Recognition of a bacterial recombinase domain by a helical minibinder

A surface that places nonpolar side chains beside charged ones poses a problem for any binder, which must exclude water from the former without leaving the latter buried and unpaired. The target here, a bacterial recombinase domain-containing protein, presented such a site to a 67-residue minibinder.

Target sequence: MNPNSEQKRIAFGYNRNCKNEIVIHPGQAAAVKLIFDYYLEGCSMAKIKDNLEGMRIPSPLNGEKWSKQTLANILSNPHYLGDELYPTIVSEEQYKLAQAKKREHIGRNGKTKKANSLENES

Starting binder sequence: SDELEKIIPKLLSIIIAIREAIRRILKEAKKGGGSKKKAKRIISKLHDLRHKVFIILFSVERKEESQ

All structures and changes in binding were computed, and none was checked by experiment. Each candidate was made from the best design so far, called the parent sequence, and replacement positions always refer to the binder.

The first candidate carried three replacements in helix 2: K to E at position 40, F to G at position 58 and E to S at position 61. K40 had no steady contact, F58 lay against target G27, I57 and P58, and E61 hydrogen-bonded to the G27 backbone. The set was predicted to destabilize the complex greatly. No reliable pose emerged, plausibly because glycine removed a large nonpolar surface and loosened the helix.

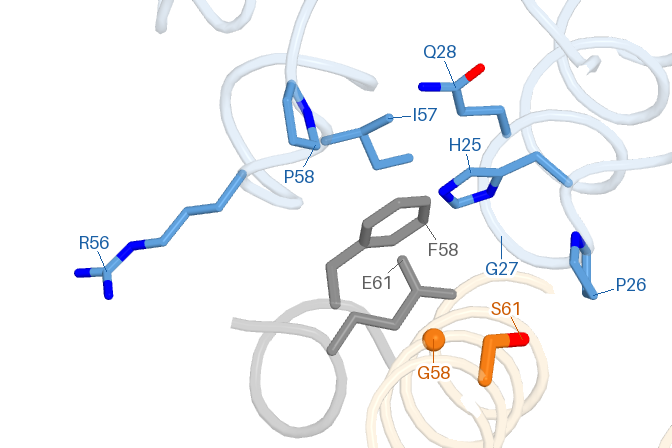
F to G at position 58 and E to S at position 61 near target G27, I57 and P58, with old side chains gray, new ones orange and target residues blue. Only one of the repeated predictions is pictured each time, with dashes for its possible hydrogen bonds; the discussion ignores those that don't recur across predictions.

Next came R to Y at position 50 and H to F at position 51, also in helix 2. R50 touched target L34 and formed a salt bridge with E41, while H51 rested on target M55. By the model, this candidate was far less likely to bind. Its placement was uncertain, but tyrosine could not have preserved the charge pair.

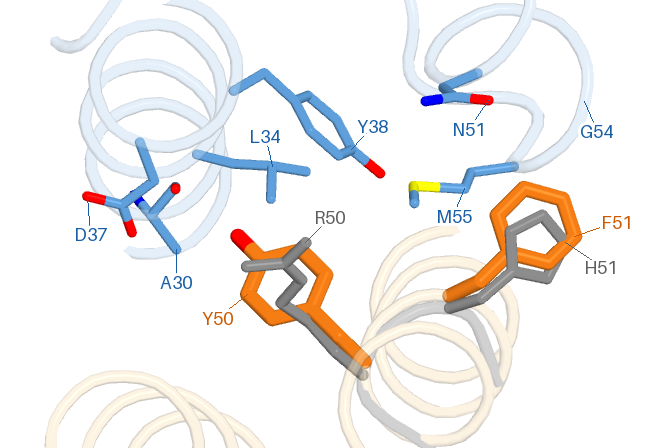
R to Y at position 50 and H to F at position 51, overlaid on the parent pose near target L34 and M55.

Another candidate combined F to H at position 54 with I to E at position 55. F54 sat among target A30, L34, M55 and I57, and I55 also touched M55. Strong destabilization was predicted. No dependable arrangement was found, perhaps because burying polar groups against this hydrophobic patch would cost them their hydration.

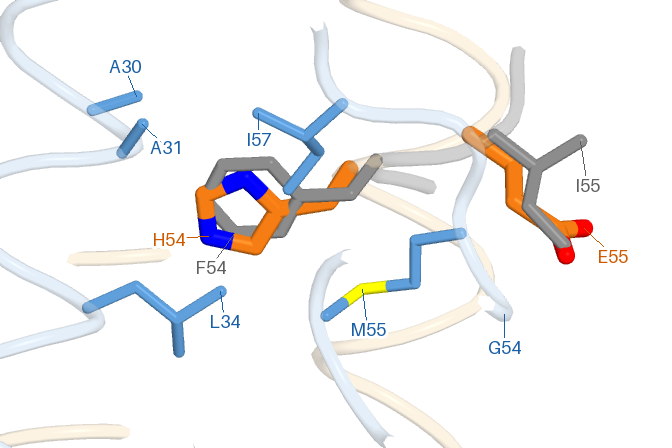
F to H at position 54 and I to E at position 55 beside target L34, M55 and I57.

Toward the end of helix 2, the replacements were L to Y at position 57, E to I at position 61 and R to Y at position 62. Binder L57 grazed target G27, while E61 and R62 hydrogen-bonded to the target backbone at G27 and R56, respectively. The model judged binding less likely. The binder shifted, with Y62 against target P58 and Y57 and I61 making only glancing contact. The new packing apparently did not repay the lost hydrogen bonds.

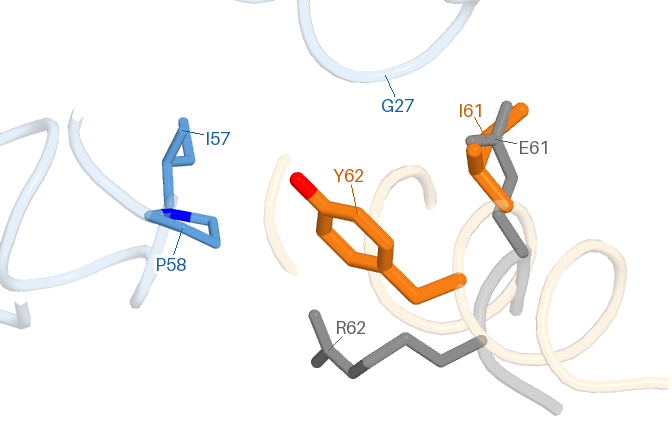
E to I at position 61 and R to Y at position 62 near target G27 and P58, with the parent overlaid on the new pose.

R to H at position 19 was paired with K to A at position 40, away from the interface. From helix 1, R19 lay along target K33 despite their like charges, formed a salt bridge with D37 and hydrogen-bonded to Q94. The pair was predicted to destabilize the complex severely, and the pose was unresolved. Histidine, shorter and mostly neutral, probably could not reproduce arginine's interactions.

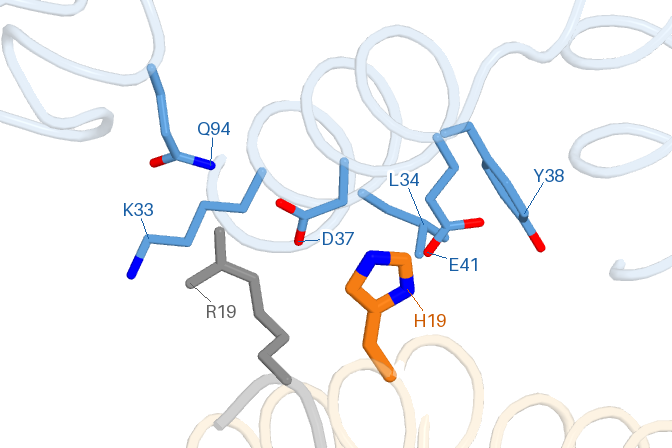
R to H at position 19 beside target K33, D37 and Q94.

The two residues bonded to the target backbone then underwent E to H at position 61 and R to E at position 62. Modelled binding became much less likely, with no clear pose. Glutamate might have complemented the charge of target R56, but its side chain could not donate a hydrogen bond to a backbone carbonyl, which may have mattered more.

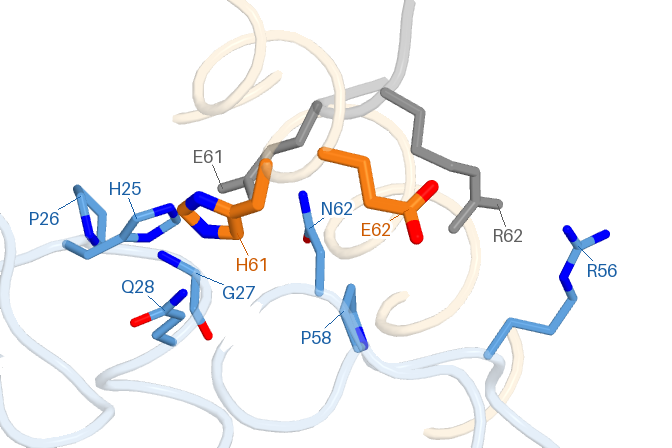
E to H at position 61 and R to E at position 62, overlaid on the parent pose near target G27 and R56.

F to L at position 54, F to W at position 58 and E to A at position 61 altered both rings touching target I57 and the hydrogen-bond partner of target G27. The prediction was a much less stable complex. Its geometry was uncertain, although altered shape and a missing hydrogen bond could both have contributed.

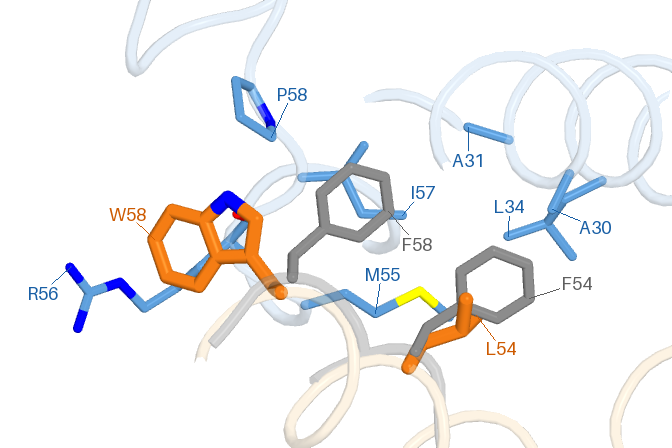
F to L at position 54 and F to W at position 58, overlaid on the parent pose near target L34, I57 and P58.

H to F at position 51 and R to E at position 62 were next combined, changing contacts with target M55 and R56. This candidate was less likely to bind, by the model. It adopted a different pose, with F51 on target A30, A31, L34, M55 and I57, and E62 brushing target V23, I24 and P26. The new ring seemed to compete for the patch that binder F54 had occupied.

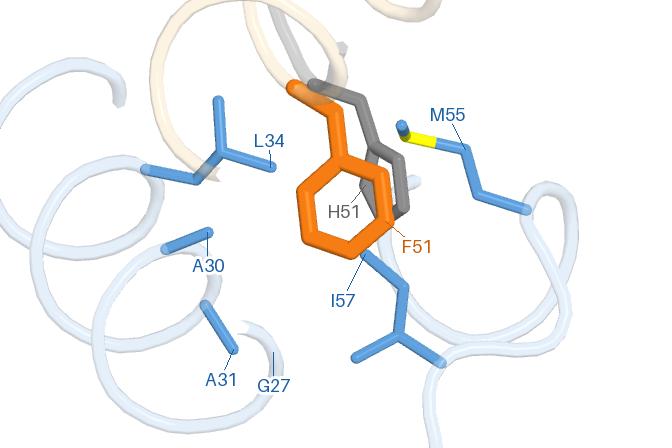
H to F at position 51 near target A30, L34 and M55, with the parent overlaid on the new pose.

In helix 1, I to E at position 16 and A to I at position 17 changed residues with no steady target contact. Together they were predicted to stabilize the complex. E16 formed a salt bridge with target K33, binder R50 gained one with target D37, and I17 remained unengaged. The new carboxylate may have eased repulsion between K33 and binder R19, though its effect was not isolated. Both replacements entered the parent sequence.

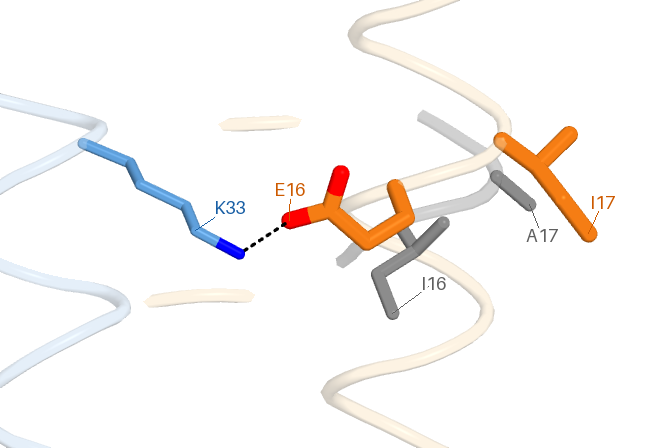
I to E at position 16 and A to I at position 17, shown with target K33.

The new parent sequence received R to S at position 23, L to M at position 57 and F to Y at position 58. R23 paired with target E93, L57 grazed target A30, and F58 covered target G27, I57 and P58. A large loss of stability was computed. M57 still grazed A30, and Y58 kept I57 and P58 while hydrogen-bonding to the G27 backbone. The loss of the E93 salt bridge and binder R62's backbone bond may have outweighed that gain.

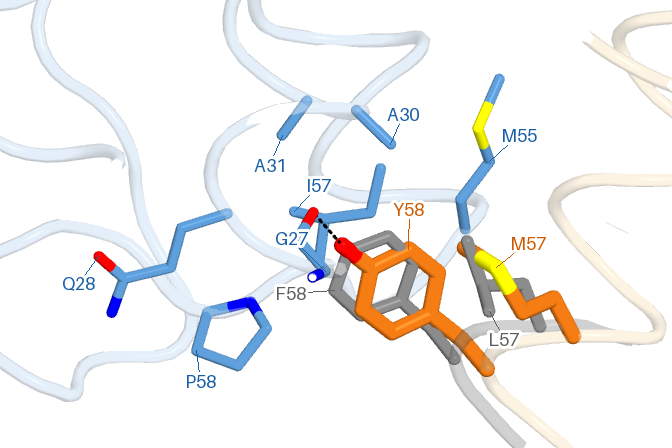
L to M at position 57 and F to Y at position 58 near target G27, A30 and P58.

F to Y at position 58 recurred with E to I at position 16, which removed the partner of target K33, and K to M at position 30, where lysine skimmed target E121. The model made binding far less likely and could not settle on a pose. Undoing the salt bridge and adding a hydroxyl at a nonpolar contact were both plausible causes.

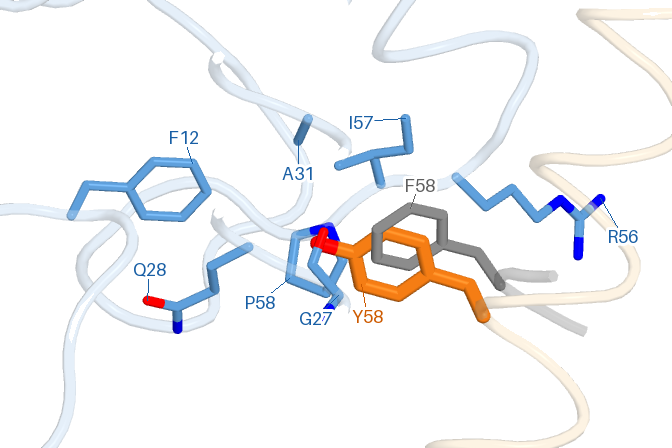
F to Y at position 58 beside target G27, I57 and P58.

I to M at position 7, which lacked a steady contact, accompanied F to G at position 58, opposite target I57 and P58. These replacements were predicted to destabilize the complex sharply. Neither new residue engaged the target, and binder R62 lost its backbone bond, suggesting that the ring had helped seat this end of the helix.

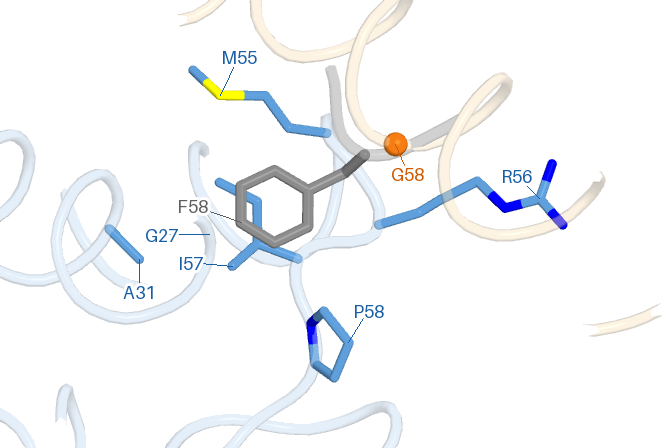
F to G at position 58 opposite target R56, I57 and P58.

F to V at position 58 and R to Y at position 62 changed the residues facing the target loop from R56 to P58. Binding was much less likely in the model. V58 reached only target I57, while Y62 lay on target P58. Valine probably covered too little surface, and the backbone bond to R56 was also gone.

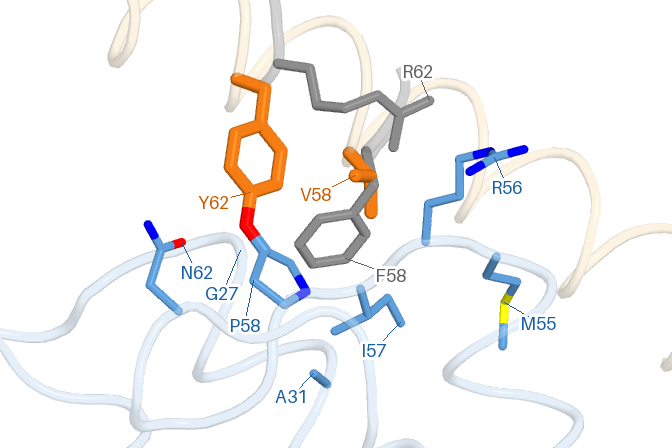
F to V at position 58 and R to Y at position 62 near target R56, I57 and P58.

A further candidate joined R to W at position 19, R to S at position 50 and H to W at position 51. Between them, the arginines paired with target D37 and E41, and H51 touched target M55. The complex was predicted to be far less stable and had no trustworthy pose. Removing both positive partners of the acidic patch offered a likely explanation.

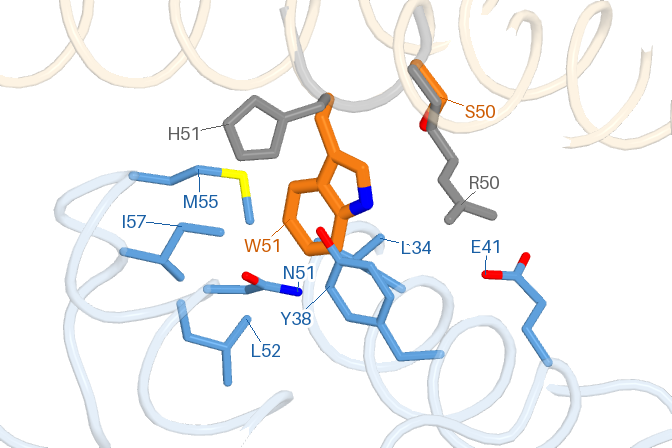
R to S at position 50 and H to W at position 51, overlaid on the parent pose near target Y38, E41 and M55.

P to S at position 9 and I to A at position 25, neither in steady contact, came with H to R at position 51, against target M55. By the model, this candidate was more likely to bind. R51 kept the M55 contact and binder F54 lost its own, so the contacts did not explain the gain. Removing proline may have steadied helix 1. All three replacements passed into the parent sequence.

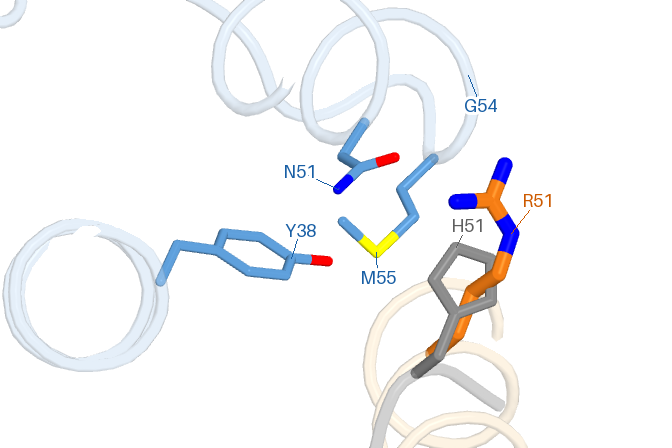
H to R at position 51 near target Y38 and M55.

This parent sequence underwent L to I at position 26, F to L at position 54 and I to L at position 55. L26 grazed target E41, F54 touched target A30 and L34, and I55 met target M55. Destabilization was predicted. The new residues kept those partners, and L54 added M55, but binder R50 lost its E41 salt bridge and R62 its backbone bond. Conservative repacking had apparently disturbed the surrounding polar contacts.

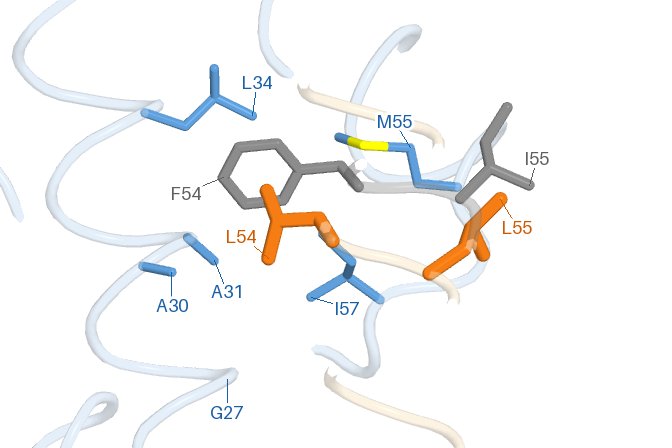
F to L at position 54 and I to L at position 55 against target A30, L34 and M55.

L to W at position 26 and R to Y at position 50 replaced a light contact with target E41 and an arginine paired with target D37 and E41. Predicted stability fell steeply. In a shifted pose, W26 lay across target D37, Y38 and E41, and Y50 met target L34 and M55. New salt bridges formed elsewhere, but seemingly could not offset the loss of R50's charge pairs and of binder R62's backbone bond.

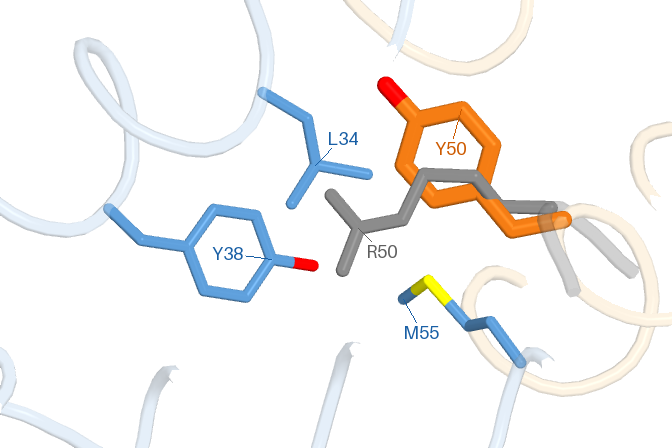
R to Y at position 50 near target L34, Y38 and M55, with the parent overlaid on the new pose.

R to K at position 50, R to F at position 51 and F to H at position 54 changed contacts with the target's acidic pair, M55, and A30 and L34, respectively. The model found binding far less likely. K50 retained both salt bridges, but in a different pose, with F51 on target L34, M55 and I57 and H54 scarcely reaching target K33. Moving the phenyl ring along the helix probably drew the binder out of register.

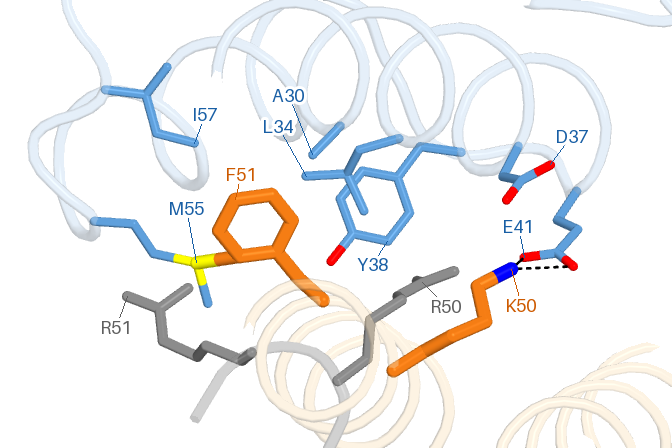
R to K at position 50 and R to F at position 51 near target D37, E41 and M55.

The best design overall carried S9, E16, I17, A25 and R51. It had a confidently modelled interface and was predicted to be far more likely to bind than the starting design.

Final binder sequence: SDELEKIISKLLSIIEIIREAIRRALKEAKKGGGSKKKAKRIISKLHDLRRKVFIILFSVERKEESQ

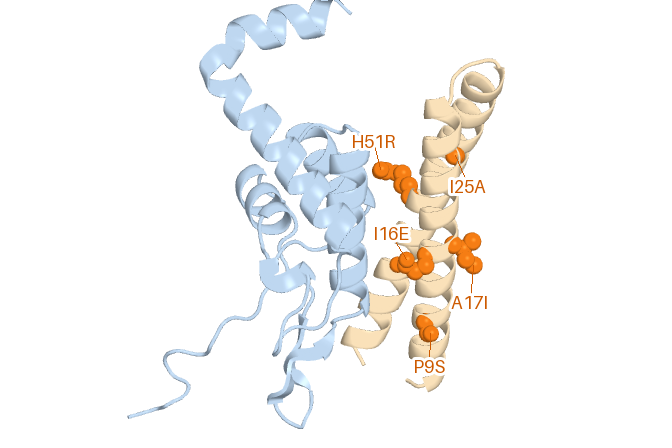
The final complex, with the target pale blue, the binder pale orange and side chains that differ from the start as orange spheres.

The predictions favored a hydrophobic center, with binder F54 on target A30 and L34, F58 on target G27, I57 and P58, and I55 and R51 on target M55. Binder L12 added a nonpolar contact with target P26. Around these they favored complementary charges: E16 for target K33, R19 for target D37, and R50 for target D37 and E41. Hydrogen bonds from binder H47 to target E41, and from E61 and R62 to the target backbone, completed the site. Although replacements were always tested in groups, the predictions consistently disfavored candidates that replaced either interface phenylalanine, put a large hydrophobic ring at position 51, or gave up the charged side chains at positions 16, 19, 50, 61 and 62.